# Substitutions at an antibody interface with a plasmid stabilization protein

## The surface covered and the starting antibody

The target is a plasmid stabilization protein from the DPANN group of archaea. The antibody covers a surface built from two helices, a neighbouring strand and the first residues of the chain. Much of this surface is acidic, with glutamates and an aspartate spread across it. Between them lies a smaller greasy patch, bordered by lysines. Both the structures and the changes in binding described here were computed by a model; none was observed in an experiment.

Target sequence: MYEIFLQPPAEHFIKNLIKEKQKKILDKIEELSENPQKGHELLGRLKGLRSLRIDTYRVIYKIKSAKLIVYVLSVGNRGNVYSKNIQNP

Starting antibody, heavy chain (HC) and light chain (LC): VH: EVQLQQSGAELVKPGASVKLSCTSSGFDFTEVPIQWVKQRPEEGLEWIGRIAPKFLYIKYDPKFQGKATITVDTSSNTAYLQLNSLTSEDTALYYCTRGRDGRNYTFAYWGQGTLVTVSA VL: DIQMTQSPASLSASVGETVTITCRASGNINNRVSWFQQKQGKSPQLLVYSASNLVDGVPSRFSGSGSGTQYSLKINSLQPEDFGTYYCQHYSTNLVTFGGGTKLEIK

Here is the predicted structure of the unmutated complex.
């Protein structure tokens, strides 16, 4: 089972949502602990990252398979999440 | 060093409510979920639920929805378990437990347990 | 929901013997199994996580094994301090389920 680490941009976005939307997003993020490959692979400048779709939201994340870690790098609305500067640790 | 200190034993009447506490020390309170476990005499362990404090993200075993309420006070590094509408079946030892940093699904640290006795 | 069936419910053995405790899951649980020891009057203690990973400080005479739906805890060369009750546990993002326990008594 993968451990999930939310990076500060993802935490900040989720904190600004109402509780109902926070729970929906967190439930879907937690599914990555058992199935980290659930999101689709990204291309171009975001190659090596994945996107999980939740209604109109997108979760940008990276799998560290050797360490059994998922880094959640960013959460945002589908219209602008891919245009952000995403720090890839 | 991680330590979990639980509140003292409770003797309560049927139909009442009780609120148990579990105070953490030794690492960042908000980074690891707090889990609650019930153990009745002569019976095994039952998971009640957990809370991840950062977003107040709570999950319950369905058997305890409505019976149990889990909350936290991050300013005091304390988690709470409230049990409602107590019956003799709620007489048990109640533990809080937490994982280690980076291993949230392991029950590595346990409190000493709080005995709740429900008696007429 | 996943059910965990632990066997045997009780076990008597002599110091120096080797014992095996088993847990069967109602479906594949992908090594998401922990093992606990509880001595009388004490809190449970984690022995093994992820089916086979021994916790630092636990004696090497303890070992976990298994895959899919069947998992085991083996105790080689029993010592007097090993008596107590042993529990298996399945964990997931939604639920945590304990086996019924195995009471180990030393003859």
């Amino acid at each position: 089972m993968y451990e999930i680490f939310l990076q500060p941009p993802a935490e900040h976005f989720i904190k600004n949502l109402i509780k109902e939307k926070q729970k929906k997003i967190l439930d879907k993020i937690e599914e990555l602990s058992e199935n980290p490959q659930k999101g689709h692979e990204l291309l171009g400048r975001l190659k090596g990252l994945r996107s999980l779709r939740i209604d109109t939201y997108r979760v940008i994340y990276k799998i560290k398979s050797a360490k059994l870690i998922v880094y959640v790098l960013s959460v945002g609305n589908r219209g602008n999440v891919y245009s952000k500067n995403i720090q890839n640790p | 060093e991680v330590q979990l200190q639980q509140s003292g034993a409770e003797l309560v009447k049927p139909g009442a409510s009780v609120k148990l506490s579990c105070t953490s020390s030794g690492f960042d309170f908000t980074e690891v979920p707090i889990q609650w476990v019930k153990q009745r005499p002569e019976e095994g362990l039952e998971w009640i639920g957990r809370i991840a404090p950062k977003f107040l993200y709570i999950k319950y075993d369905p058997k305890f929805q409505g019976k149990a309420t889990i909350t936290v006070d991050t300013s005091s590094n304390t988690a709470y378990l409230q049990l409602n509408s107590l019956t003799s079946e709620d007489t048990a030892l109640y533990y809080c437990t937490r994982g280690r940093d980076g291993r949230n699904y392991t029950f590595a640290y346990w409190g000493q347990g709080t005995l709740v006795t429900v008696s007429a | 929901d996943i059910q965990m069936t632990q066997s045997p419910a009780s076990l008597s053995a002599s110091v120096g013997e080797t014992v095996t405790i088993t847990c069967r899951a109602s479906g594949n649980i992908n090594n998401r199994v922990s093992w606990f020891q509880q001595k009388q009057g004490k809190s449970p203690q984690l022995l093994v996580y992820s089916a086979s990973n021994l916790v630092d400080g636990v004696p090497s005479r303890f070992s976990g094994s298994g895959s899919g739906t069947q998992y085991s805890l083996k105790i080689n060369s029993l010592q007097p301090e090993d008596f107590g009750t042993y529990y298996c546990q399945h964990y997931s993002t939604n639920l945590v389920t304990f086996g019924g326990g195995t009471k180990l008594e030393i003859k």

Residues are numbered sequentially along each chain. In the starting model, CDR-H2 supplied most of the contacts. HC F55 sat in the greasy patch, against target L6, E11, I14, K15 and L26. Around it, HC K54 formed a salt bridge with target E11, and HC R50 and K59 both paired with target E30. HC Y57 lay over target L26, D27 and E30 and hydrogen-bonded to the two acids. CDR-H3 reached target E3 through HC N104, and target M1, E3 and S33 through HC Y105. The light chain covered the edge near target M1, E30 and E34 with LC R32, Y91 and T93.

## HC R103H with LC R32L

The first mutant combined two substitutions. HC R103, in CDR-H3, only grazed target E3, while LC R32, in CDR-L1, lay against target M1. The mutant is expected to be a much weaker binder, and the starting antibody remained the best design so far. The model gave no trustworthy placement for either new side chain. Both substitutions removed a largely permanent positive charge from near an acidic surface, which may have contributed, but their effects cannot be separated.

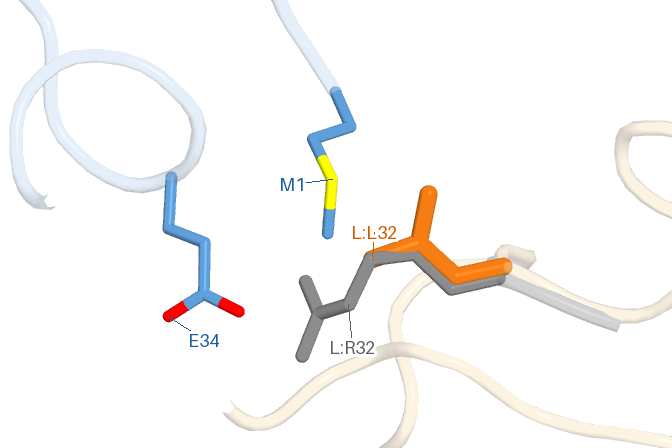
LC R32L laid onto the earlier design's pose, with the old side chain in gray, the new one in orange and target M1 and E34 in blue. The close-ups each come from a single predicted structure, whose polar contacts are dashed; the discussion ignores those that don't recur across predictions.

## LC R32Y

Here LC R32 was replaced alone, by tyrosine. The arginine it replaced rested against target M1. Predicted binding is much weaker, so the starting antibody was kept. No reliable position was obtained for the tyrosine, and hence no new contacts can be described. An aromatic ring of this size was apparently not an adequate substitute for arginine in this background, though the model does not show why.

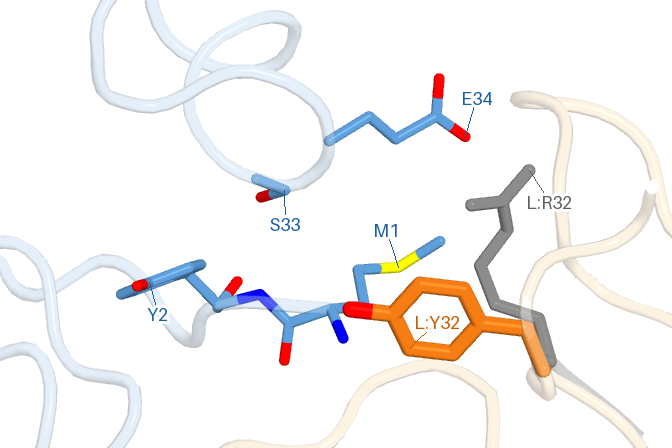
LC R32Y laid onto the earlier design's pose, near target M1, Y2, S33 and E34.

## HC Y105D

HC Y105, in CDR-H3, lay against target M1, E3 and S33 and hydrogen-bonded to S33. This substitution exchanged its ring for a short, negatively charged side chain. The mutant ranks far worse, and the starting antibody was again retained. The aspartate could not be placed with confidence. A likely reason is the loss of the aromatic surface, made worse by bringing a negative charge close to target E3 and E30.

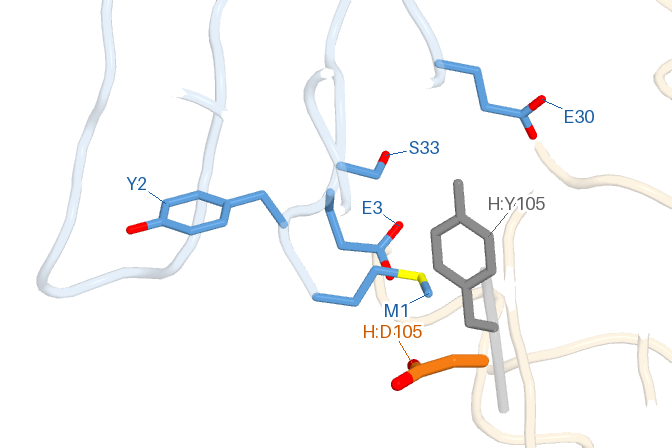
HC Y105D laid onto the earlier design's pose, near target M1, Y2, E3, E30 and S33.

## HC K59M with HC Y105N

This mutant paired a CDR-H2 substitution with another at HC Y105. HC K59 formed a salt bridge with target E30; HC Y105 still had its contacts with target M1, E3 and S33. The pair is predicted to bind far worse, and the best design so far did not change. Neither new residue had a dependable pose. Methionine cannot form a salt bridge and asparagine has no ring, so both losses are plausible causes, but the share of each is unknown.

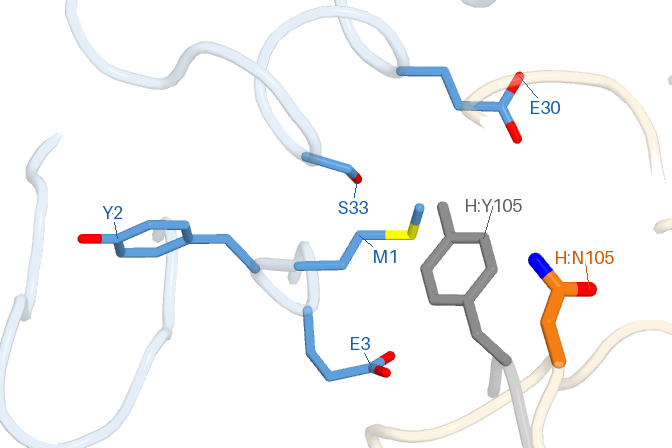
HC Y105N laid onto the earlier design's pose, near target M1, Y2, E3, E30 and S33.

## HC R103K with HC T106I

Two CDR-H3 residues were substituted together. HC R103 made only slight contact with target E3, and HC T106 had no lasting contact with the target. This mutant is expected to be a stronger binder, and it became the best design so far. The new contacts do not explain the gain: K103 still only skimmed E3, I106 touched nothing steadily, and HC Y105 no longer lay against E3. Lysine does preserve the positive charge at position 103, but the benefit belongs to the pair.

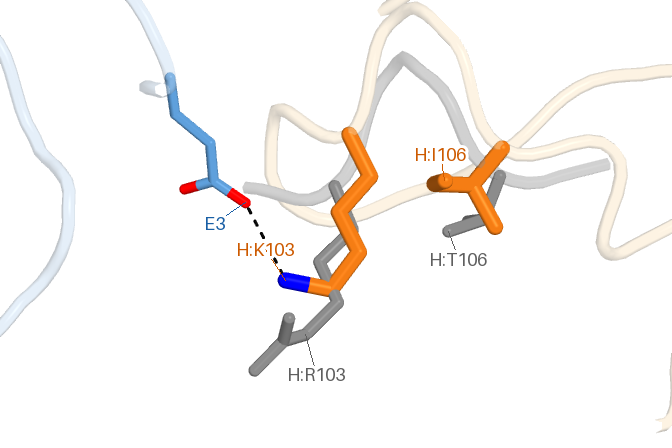
HC R103K and T106I, shown with target E3.

## HC Y57R with HC I58V

With K103 and I106 in place, two adjacent CDR-H2 residues were substituted. HC Y57 covered target L26, D27 and E30 and hydrogen-bonded to both acids; HC I58 lightly touched target K23. Predicted binding is much weaker, and the mutant was not carried forward. R57 nevertheless stayed against L26 and formed salt bridges with D27 and E30. V58 lost the slight contact with K23, while HC Y105 and LC T93 lost hydrogen bonds to E30 and E34. These secondary losses may matter, but the contacts do not fully account for so large a drop.

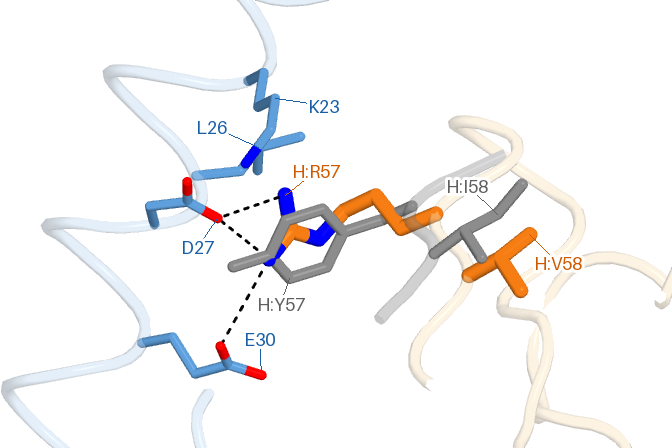
HC Y57R and I58V, near target K23, L26, D27 and E30.

## LC R32W

Position 32 of the light chain was revisited, this time with tryptophan. LC R32 still rested against target M1. The mutant ranks better, and W32 joined the best design so far. Its side chain lay against both M1 and target E34. The larger aromatic surface probably helps by covering more of the target, a reading compatible with the poor results for leucine and tyrosine, although those were tried before the CDR-H3 changes.

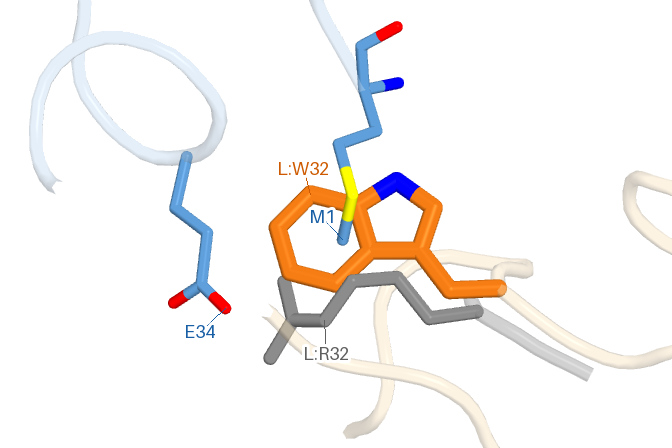
LC R32W, near target M1 and E34.

## HC L56V with HC Y57H

This mutant trimmed HC L56, which just reached target K19, and replaced HC Y57, which lay over target L26, D27 and E30 and hydrogen-bonded to the two acids. Predicted binding is essentially unchanged, so the best design so far was kept. V56 had no steady contact. H57 stayed against L26 and kept a hydrogen bond to D27, but lost its contacts with E30. The aromatic, polar character that histidine shares with tyrosine may be enough here.

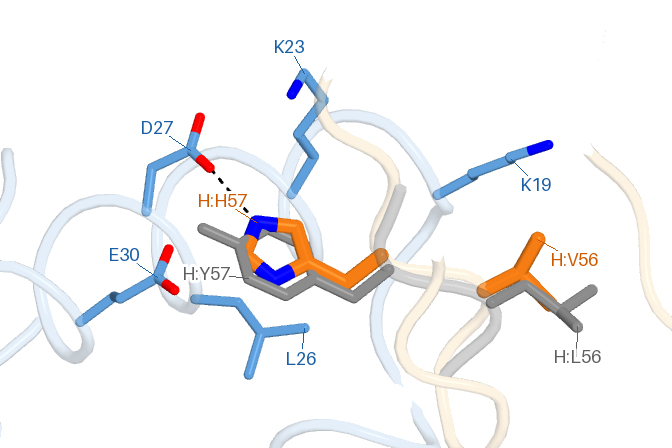
HC Y57H and L56V, near target K19, K23, L26, D27 and E30.

## HC F55S

HC F55 filled the greasy patch, lying against target E11, I14, K15 and L26. Serine in its place is expected to make a much weaker binder, and the phenylalanine was retained. The model offered no credible pose for S55. The probable cause is simple: serine is small and polar, and cannot replace the hydrophobic surface that phenylalanine presents to I14 and L26.

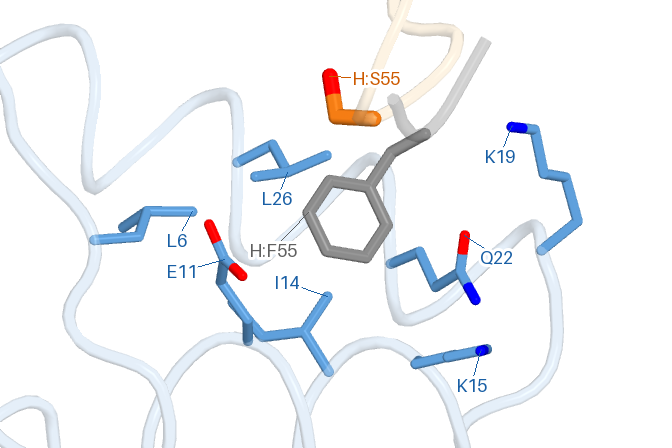
HC F55S laid onto the earlier design's pose, near target L6, E11, I14, K15, K19, Q22 and L26.

## LC T93N

LC T93, in CDR-L3, lay against target E30 and E34 and hydrogen-bonded to E34 through both its backbone and its side chain. With asparagine, the mutant is predicted to bind far worse, and T93 stayed. N93 kept only the backbone hydrogen bond. New contacts appeared nearby, including a salt bridge from HC K59 to target D27 and contacts from LC Y91 and N94 to E34 and E30. These evidently did not compensate, perhaps because the direct contacts of threonine were worth more.

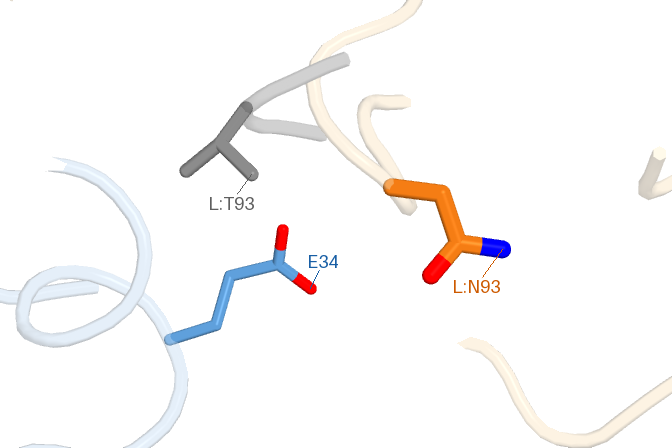
LC T93N, with the old binder laid onto the new pose, near target E34.

## HC Y105H

HC Y105 was now in contact with target M1 and S33 and hydrogen-bonded to E30 and S33. Histidine ranks level with it, and the best design so far was unchanged. H105 stayed against M1 but lost the other contacts, while HC N104 settled against target E3. Unlike aspartate or asparagine, histidine retains an aromatic ring, which may be why it was tolerated.

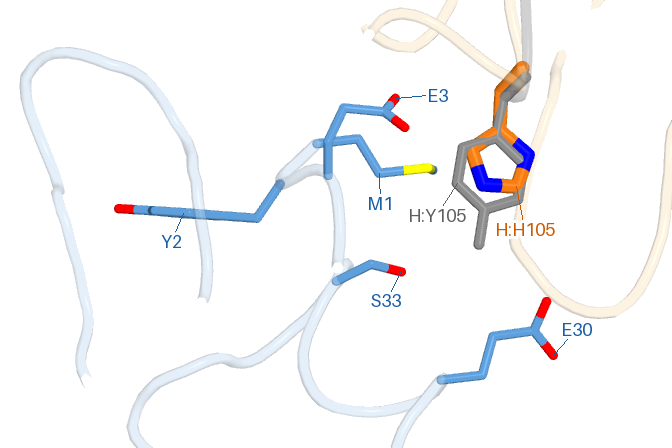
HC Y105H, near target M1, Y2, E3, E30 and S33.

## HC N104S with LC N94K

This mutant joined a CDR-H3 substitution to one in CDR-L3. HC N104 hydrogen-bonded to target E3 through its backbone and its side chain; LC N94 had no steady contact. Predicted binding is stronger, and both substitutions were carried forward. S104 preserved both kinds of hydrogen bond to E3, and K94 came just within reach of target E34. A positive charge near that glutamate is a reasonable source of the gain, but the two effects were not separated.

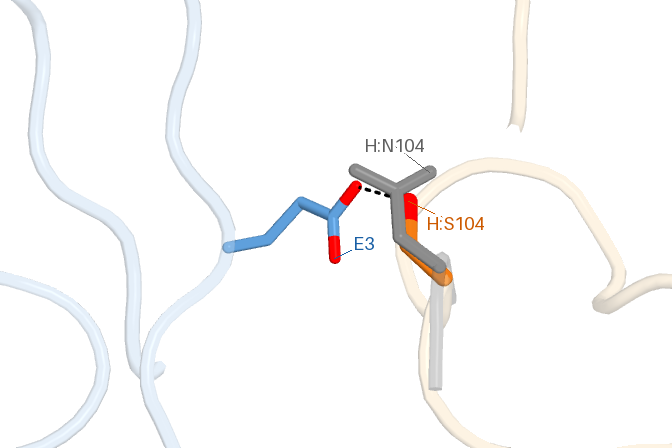
HC N104S, near target E3.

## HC F55L

Leucine was placed where HC F55 lay against target E11, I14, K15 and L26. The mutant is predicted to bind about equally well, so phenylalanine remained. L55 touched the same four residues, although neighbouring HC K54 lost its contact and salt bridge with E11. Leucine is probably greasy and bulky enough to fill the patch, as serine was not.

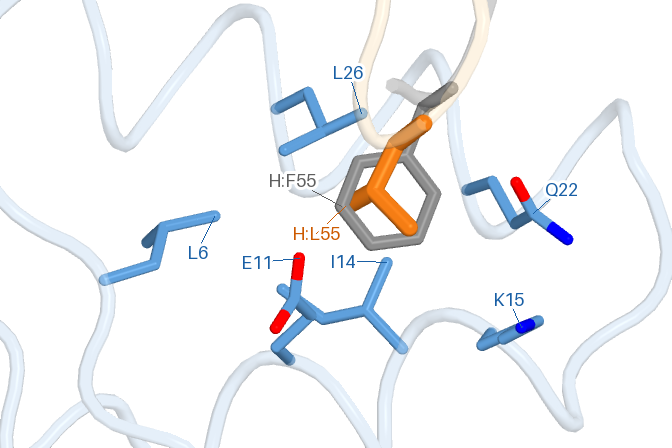
HC F55L, near target L6, E11, I14, K15, Q22 and L26.

## HC G102T with LC T93D

HC G102, in CDR-H3, brushed target E3 and F5, and LC T93 had its contacts with E30 and E34. Substituting both is expected to give a much weaker binder, and neither change was kept. No firm pose emerged for T102 or D93. Repulsion between the new aspartate and the two glutamates is a likely contributor, though the glycine substitution may also have done harm.

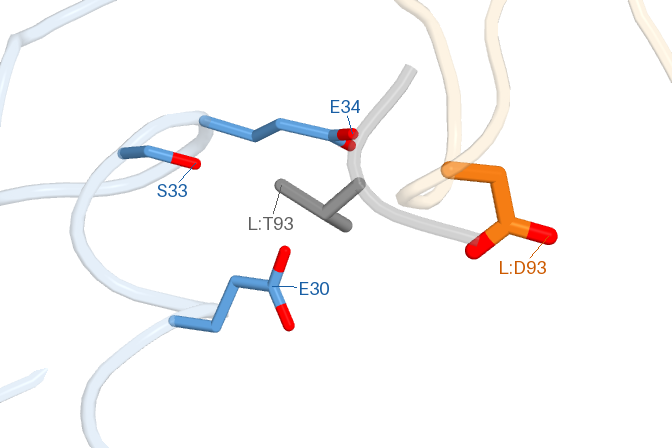
LC T93D, near target E30, S33 and E34.

## HC G102L with LC T93P

The same two positions were substituted again, with the same starting contacts: HC G102 near target E3 and F5, and LC T93 on E30 and E34. The mutant ranks far worse, and the best design so far stood. P93 lay against M1, E30 and E34 but lost both hydrogen bonds to E34, which proline is poorly suited to make. L102 still grazed E3, while HC S104 and Y105 lost contacts of their own. HC K59 gained a salt bridge with D27. The damage cannot be assigned to one substitution.

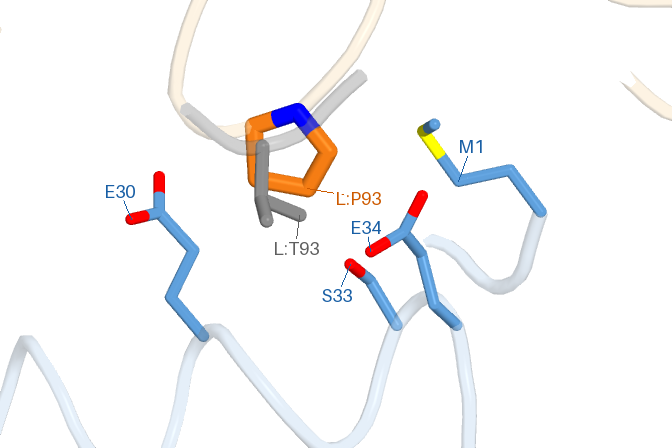
LC T93P, near target M1, E30, S33 and E34.

## The final design

The best design overall carries HC R103K, N104S and T106I with LC R32W and N94K. It is predicted to bind far better than the starting antibody.

Final antibody, heavy and light chains: VH: EVQLQQSGAELVKPGASVKLSCTSSGFDFTEVPIQWVKQRPEEGLEWIGRIAPKFLYIKYDPKFQGKATITVDTSSNTAYLQLNSLTSEDTALYYCTRGRDGKSYIFAYWGQGTLVTVSA VL: DIQMTQSPASLSASVGETVTITCRASGNINNWVSWFQQKQGKSPQLLVYSASNLVDGVPSRFSGSGSGTQYSLKINSLQPEDFGTYYCQHYSTKLVTFGGGTKLEIK

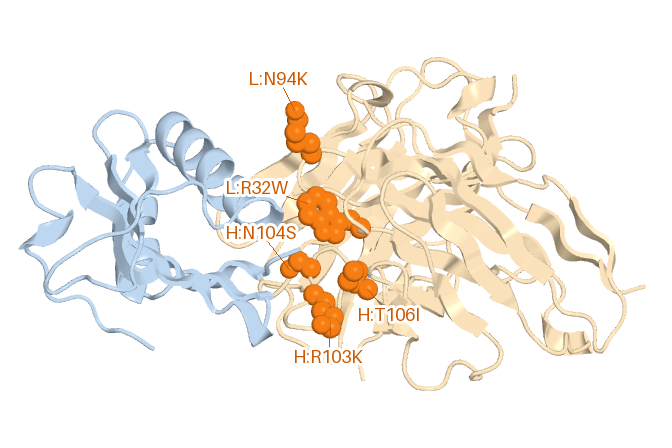
The whole final complex, with the target in pale blue, the binder in pale orange and the side chains that differ from the start as orange spheres.

## What this target wants from a binder

The predictions favor a greasy side chain at HC 55, against target I14 and L26: phenylalanine and leucine served equally, and serine failed. At HC 57, beside L26, D27 and E30, tyrosine or histidine is favored. Arginine did badly there despite its salt bridges, though it was tested only alongside I58V.

HC 105 is best kept aromatic, as tyrosine or histidine; aspartate fared badly, as did asparagine in a paired mutant. At LC 32, tryptophan is favored, reaching both M1 and E34. At LC 93, threonine is the safest choice: asparagine failed alone, and aspartate and proline failed beside changes at HC G102, which is itself best left as glycine until tested separately.

The acidic surface appears to suit positive charge at its edges. HC R50, K54 and K59 form salt bridges in the final model, and lysines at HC 103 and LC 94 came with gains, though only in paired mutants. At HC 104, a small polar residue such as serine can keep the hydrogen bonds to E3. The main things to avoid are acids facing the glutamates, small polar residues in the greasy patch, and the assumption that a new salt bridge will always repay the contacts lost.